Scientist: The target is CcmA, the heme-transporting ATPase of cytochrome c biogenesis in Gammaproteobacteria: MLQVNNLSCERANRELFRNLSFEVSRGVALRIHGLNGSGKTTLLRILAGLYQEFEGDVDWGEEHYPLYIGHRRGLKALMSARENLFWSAAINGQKTKLSEVDEALRQVSMGGYVDIACGSMSEGQCGRVSLARLFLLHNPVWILDEPFNAIDSTGVQCLVERINKHLSSGGILVLSSHVEVPLTNLQELELRY

The starting design is a 63-residue minibinder: MSLKELKAEILELFKKNGVPPEEAQEMLEILIELYESYDDLPYEEKVKKIRFFAKEYVKDLKQ

Predicted starting complex, target first:
């Protein structure tokens, strides 16, 4: 269970949110929505432990670090798809085999591109490589910044199916989105200003 | 350059950048697995890739 108590944050002398409290149970997805500049990305980074300048408390109830996938996707342009995923597992503290990496890439229809540098891929291809991390990594908490943005309909369907499996296994999902997401049983949180 | 010499170079890079010895050995094992996965690459290209990844690891520690 994720618990957030009286979370307040200010950046560049602008209040992003104040006294924000909510919780997310196992098997539940939380959608954070609001206008650009309302603090969605900052909130996600706070929840992921990547931004420390806030007041209040964030408690995951476990010592495990969440998996954070930001809008910049976190792919290294000079590494291949295979290398990026293998690297992602290594820095997540997860021992993995290259055969598992290749399978994750097949799950997102990138099996023919395992050795192609990510810097030479289209935005849609990079999006699918980034999503392959969800098939490879074992984090019980996912924090995804605009995960449906700039991916094709096949990628959307793939992501929805993987999210549903994650939730049905007792995982937690927090995501940001400007627009309605193709998920059911979704808890909503709107950020204003 | 031999594989042994490459390993020593990587460990020295990690030491110079403050990587704890146990962590450095764990990361070296990962880099060697990548090295061995490049069946189709010339030796020089394998070495270049592994050096690149070792440097990227050090850069990522700053986050």
């Amino acid at each position: 269970m994720l618990q957030v108590n009286n979370l307040s944050c200010e950046r560049a002398n602008r209040e992003l949110f104040r006294n924000l409290s909510f919780e997310v149970s196992r098997g539940v997805a939380l959608r954070i929505h609001g206008l650009n500049g309302s603090g969605k990305t900052t909130l996600l980074r706070i929840l992921a432990g990547l931004y420390q300048e806030f007041e209040g408390d964030v408690d995951w109830g476990e010592e495990h670090y969440p998996l954070y996938i930001g809008h910049r996707r976190g792919l290294k342009a000079l590494m291949s798809a295979r290398e990026n995923l293998f690297w992602s597992a290594a820095i997540n503290g997860q021992k993995t085999k290259l055969s598992e990496v290749d399978e994750a890439l097949r799950q997102v229809s990138m099996g023919g591109y395992v050795d192609i540098a990510c810097g030479s891929m289209s935005e849609g291809q990079c999006g699918r490589v980034s999503l392959a991390r969800l098939f490879l990594l074992h984090n019980p908490v996912w924090i995804l910044d605009e995960p449906f943005n700039a991916i094709d309909s096949t990628g959307v369907q793939c992501l929805v199916e993987r999210i549903n499996k994650h939730l049905s296994s007792g995982g937690i999902l927090v995501l940001s989105s400007h627009v309605e997401v193709p998920l059911t049983n979704l808890q909503e949180l709107e950020l204003r200003y | 350059m031999s594989l042994k010499e490459l390993k020593a170079e990587i460990l020295e890079l990690f030491k110079k950048n403050g990587v704890p010895p146990e962590e450095a050995q764990e990361m070296l094992e990962i880099l060697i697995e990548l090295y061995e996965s490049y069946d189709d690459l010339p030796y020089e290209e394998k070495v270049k890739k592994i050096r690149f990844f070792a440097k990227e690891y050090v850069k990522d520690l700053k986050q």

How does it sit?

Colleague: Every structure and outcome here is computed, with no measurements behind it. The binder's second helix lays I30, E33 and L34 against target F86, and M27 against W87. On its third helix, F52, F53 and Y57 cover target L78, M79 and W87. Binder K49 and loop residue Y38 engage target E83, while binder E56 and D60 pair with target K76.

Scientist: Suppose I say the first step, E33->I/K49->A, would impair predicted recognition of the target. True?

Colleague: True, recognition is predicted to suffer, and no reliable pose emerges. Isoleucine could suit target F86, where E33 rests, but alanine cannot keep K49's salt bridge to target E83. With both swaps together, neither can be singled out.

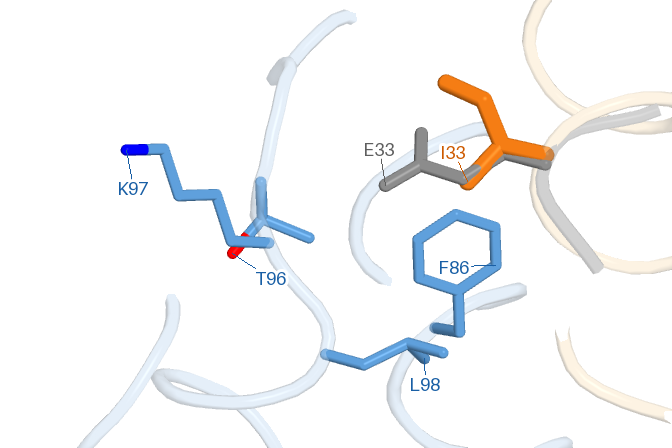
E33->I beside target F86 and L98, with the old side chain gray, the new one orange and target residues blue. Throughout, dashed lines are the polar contacts of just the one model drawn; the text counts only contacts that most of the models share.

Scientist: What happens to binding if we go with D60->M?

Colleague: It is predicted to weaken. D60 forms a salt bridge with target K76 and a hydrogen bond with W87. The variant's placement is uncertain, but uncharged methionine is probably a poor substitute for that carboxylate.

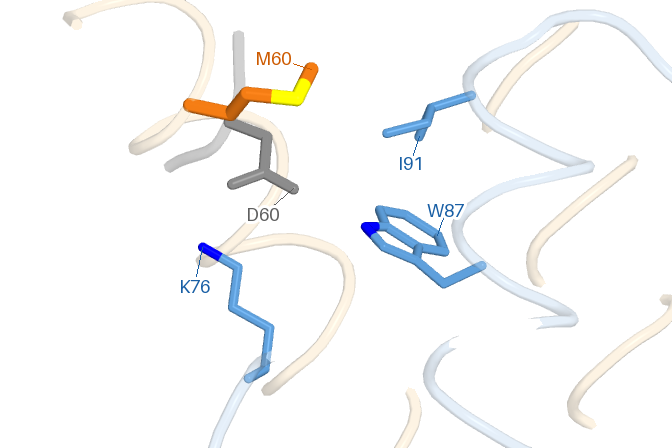
D60->M with target K76, W87 and I91.

Scientist: Would F52->G/F53->W bind better or worse than the reference, our best design so far?

Colleague: Worse, by prediction, with no trustworthy pose. Glycine removes the ring covering target L78 and M79 and can loosen a helix. Tryptophan may crowd the space F53 fills among target M79, E83 and W87. Either could be responsible.

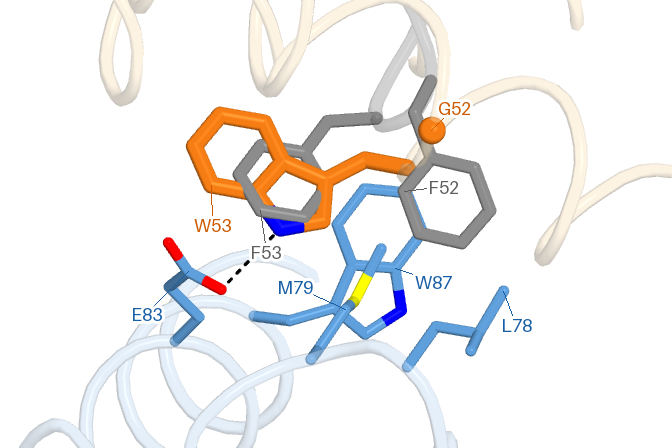
F52->G/F53->W with target L78, M79, E83 and W87.

Scientist: Does L34->K/D60->E favour binding or disfavour it?

Colleague: The predictions disfavour it and leave the pose unresolved. Lysine puts a charge where leucine meets target F86. Glutamate keeps D60's charge, but its extra length might misalign the contacts with target K76 and W87.

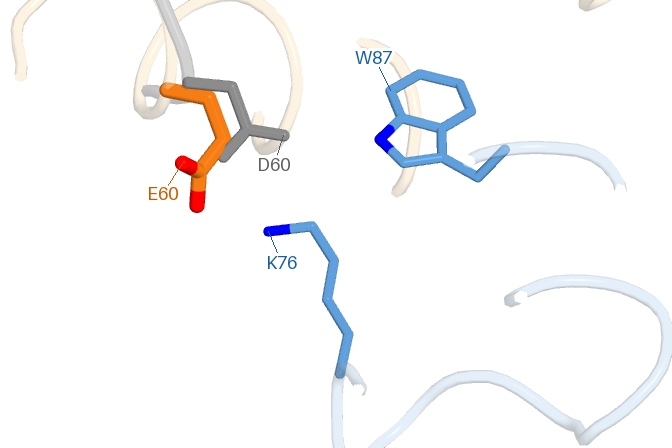
D60->E near target K76 and W87, with the variant laid onto the earlier design's pose.

Scientist: Tell me whether F52->Y leaves binding better or worse.

Colleague: Neither; predicted binding looks about equal. Tyrosine covers target L78 and M79 as phenylalanine does, and its hydroxyl brings no evident benefit here. The reference keeps F52.

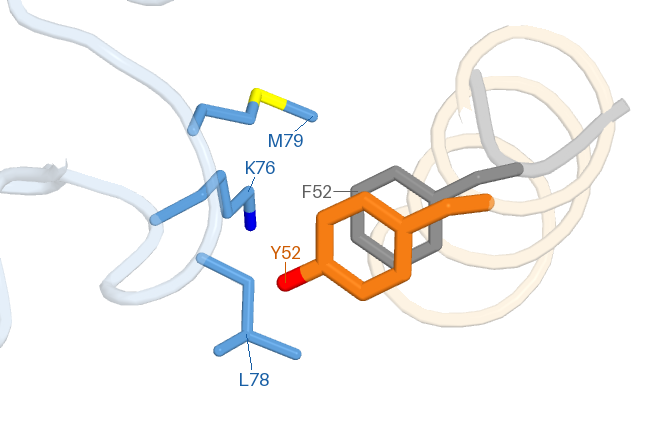
F52->Y with target K76, L78 and M79.

Scientist: Should L31->H/L34->Y be considered a gain-of-binding variant?

Colleague: No, it is expected to lose binding, and its position on the target is unclear. L31 only grazes target W87, while L34 lies against F86. Histidine adds polarity and tyrosine adds bulk, either of which might disturb the fit.

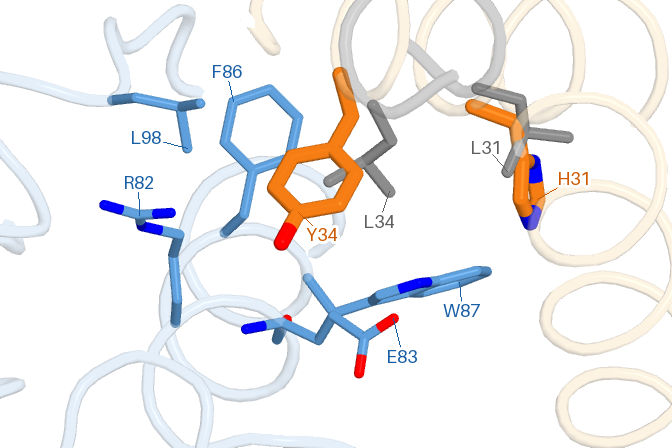
L31->H/L34->Y with target E83, F86 and W87.

Scientist: F53->M would impair recognition. True?

Colleague: Not true; predicted recognition stays steady. Flexible, nonpolar methionine reaches the same target residues, M79, E83 and W87, so a ring seems dispensable here. The reference is unchanged.

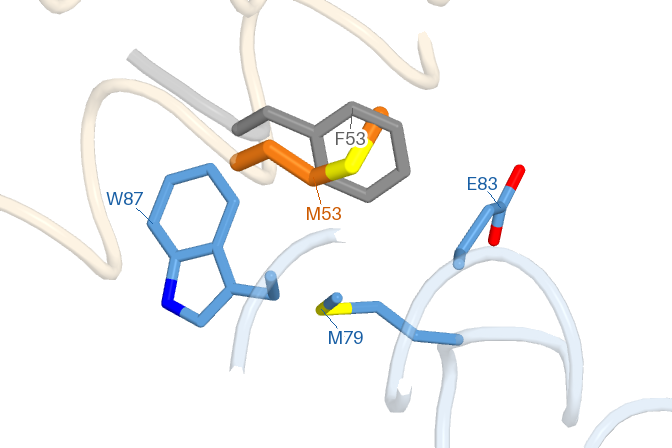
F53->M with target M79, E83 and W87.

Scientist: What happens with E33->K?

Colleague: Predicted binding is roughly unchanged. Glutamate leans on target F86, whereas lysine finds no lasting partner. That suggests E33 contributes little. We stay with the starting design.

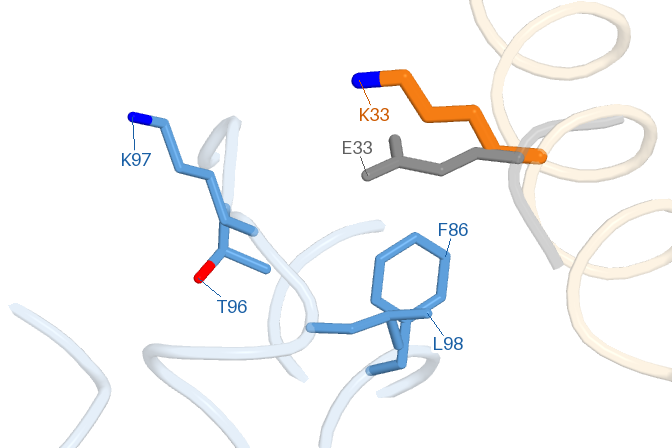
E33->K near target F86, K97 and L98.

Scientist: Would L34->I/F53->L bind better or worse than the reference?

Colleague: Worse in the modelling, which settles on no clear pose. Both swaps stay hydrophobic, so shape may matter: isoleucine branches closer to the backbone beside target F86, and leucine may not span M79 and W87 as F53 does.

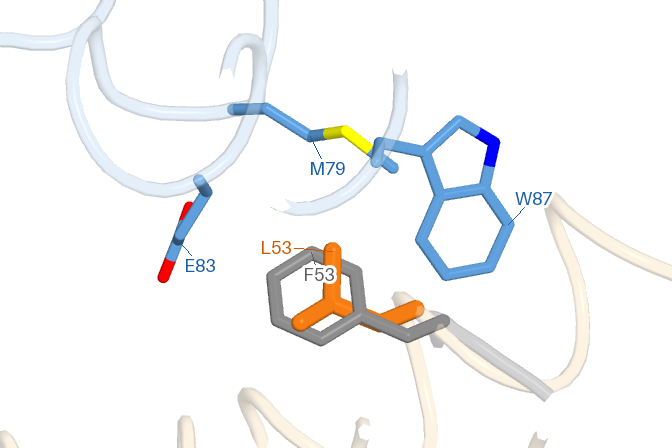
F53->L with target M79, E83 and W87.

Scientist: Does L34->M/E56->Y favour binding or disfavour it?

Colleague: Disfavours it, computationally, and the pose is doubtful. Tyrosine cannot keep E56's salt bridge to target K76, and methionine reshapes the contact with F86. Their effects can't be separated.

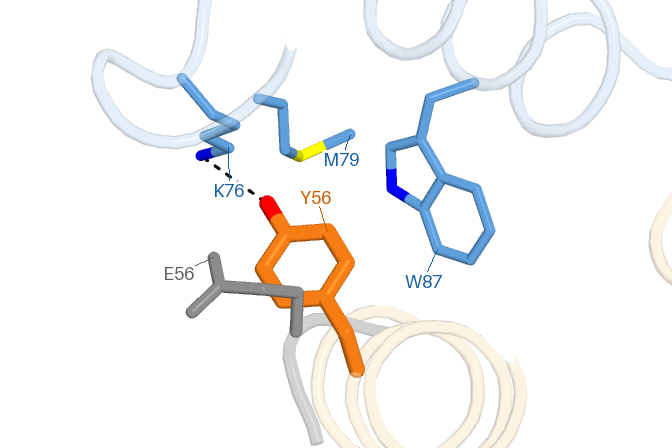
E56->Y with target K76, M79 and W87.

Scientist: Tell me whether E33->I/F53->M leaves binding better or worse.

Colleague: Better, as predicted, and this becomes the reference. I33 keeps the contact with target F86 and also reaches L98, extending the hydrophobic patch. M53 holds target M79 and W87 but no longer touches E83. Since F53->M alone is neutral, isoleucine may supply the gain, though the pair could act together. This also casts suspicion on K49->A in the first step.

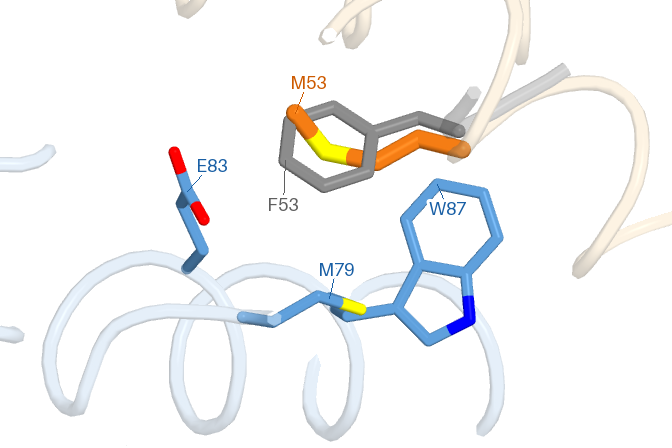
F53->M with target M79, E83 and W87.

Scientist: Is L34->S a gain-of-binding variant?

Colleague: No, the predicted loss is large, and no dependable pose remains. Small, polar serine probably leaves a gap where leucine covers target F86. This time the swap is alone, so position 34 itself matters.

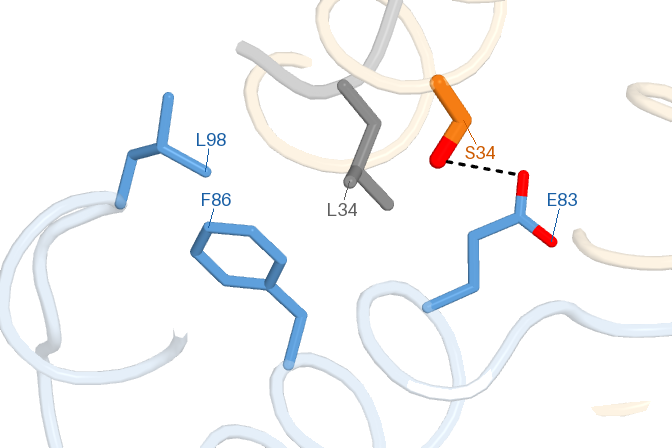
L34->S with target E83, F86 and L98.

Scientist: I30->R would impair recognition. True?

Colleague: Not true; recognition is predicted to improve, so R30 joins the reference. Like isoleucine, arginine rests on target F86 and A90, presumably using its hydrocarbon stem. The unchanged contacts don't explain the gain.

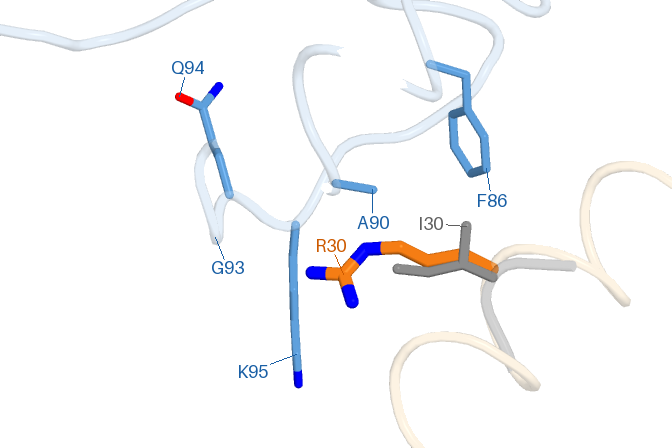
I30->R with target F86, A90 and Q94.

Scientist: What happens if we go with F52->R?

Colleague: Modelled binding gets weaker. Arginine still touches target L78 but loses M79, suggesting that an aromatic ring covers this nonpolar pair better.

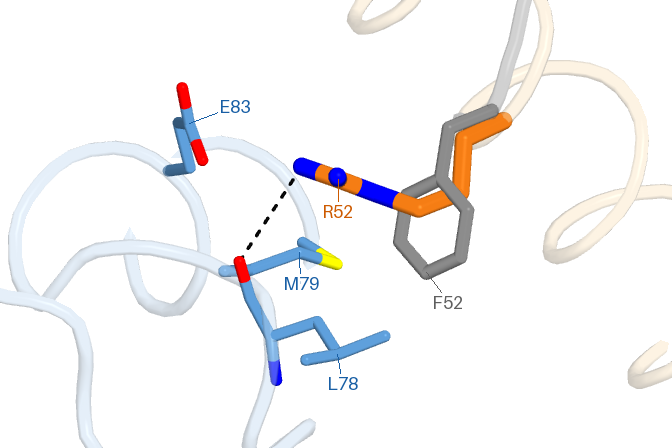
F52->R with target L78, M79 and E83.

Scientist: Would F52->Y bind better or worse than the present reference?

Colleague: Far better, the predictions say, and it is carried forward. Y52 keeps the contacts with target L78 and M79, while elsewhere binder R30 gains a hydrogen bond to the backbone of target Q94. The same swap is neutral in the starting design, so its value appears to depend on the swaps accumulated since, perhaps through a small shift in seating.

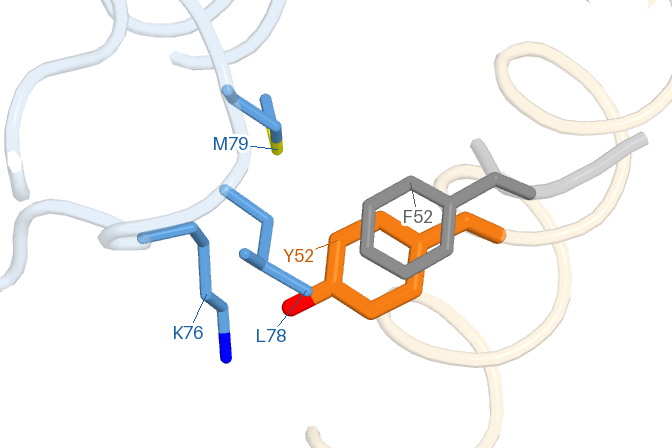
F52->Y with target K76, L78 and M79.

Scientist: Does L31->I favour binding or disfavour it?

Colleague: It strongly disfavours predicted binding, leaving the pose unsettled. In the reference, L31 now sits against target W87. Isoleucine is equally hydrophobic, but its branching may spoil that fit or the binder's own helix packing.

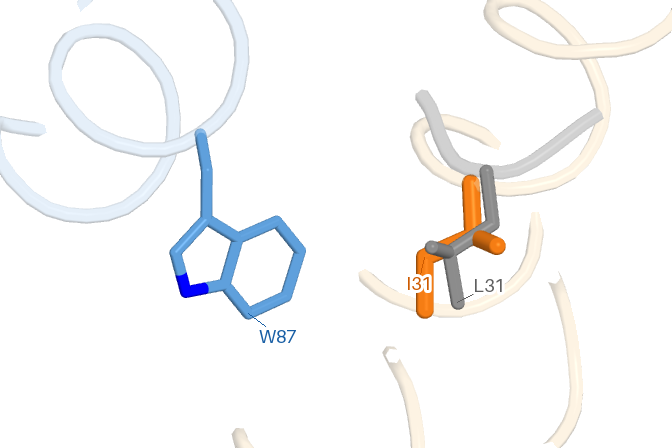
L31->I with target W87.

Scientist: Which design comes out best overall?

Colleague: The one carrying I30->R/E33->I/F52->Y/F53->M, predicted to bind far better than the start, with a confidently modelled interface: MSLKELKAEILELFKKNGVPPEEAQEMLERLIILYESYDDLPYEEKVKKIRYMAKEYVKDLKQ

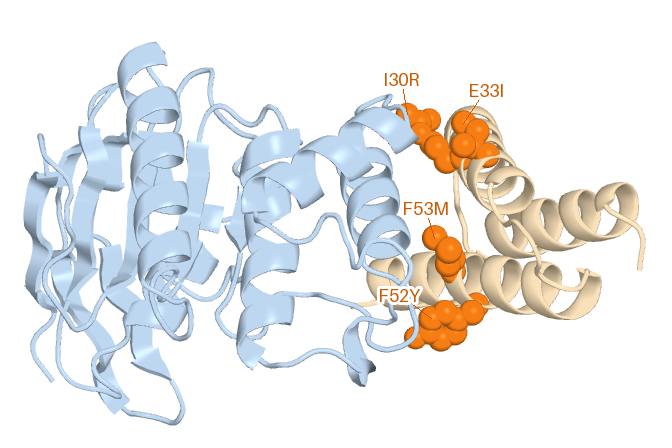
The whole final complex, with the target pale blue, the binder pale orange and side chains that differ from the start as orange spheres.

Scientist: So what does this target want from a binder?

Colleague: The predictions favour nonpolar cover over the target's helical F86, W87 and A90, extending to I91 and L98. That means leucine at binder positions 31 and 34 and isoleucine at 33, supported by M27 and Y57. Position 53 accepts methionine or phenylalanine. Position 52 prefers a ring over target L78 and M79, with tyrosine best in the final setting, where arginine at 30 also bonds to the target's Q94 backbone.

They also favour keeping the polar partners: binder D60 and E56 for target K76, and K49 and Y38 for target E83. Only D60 is changed in isolation, and Y38 is untested. The single swaps they disfavour are serine at 34, isoleucine at 31, arginine at 52 and methionine at 60.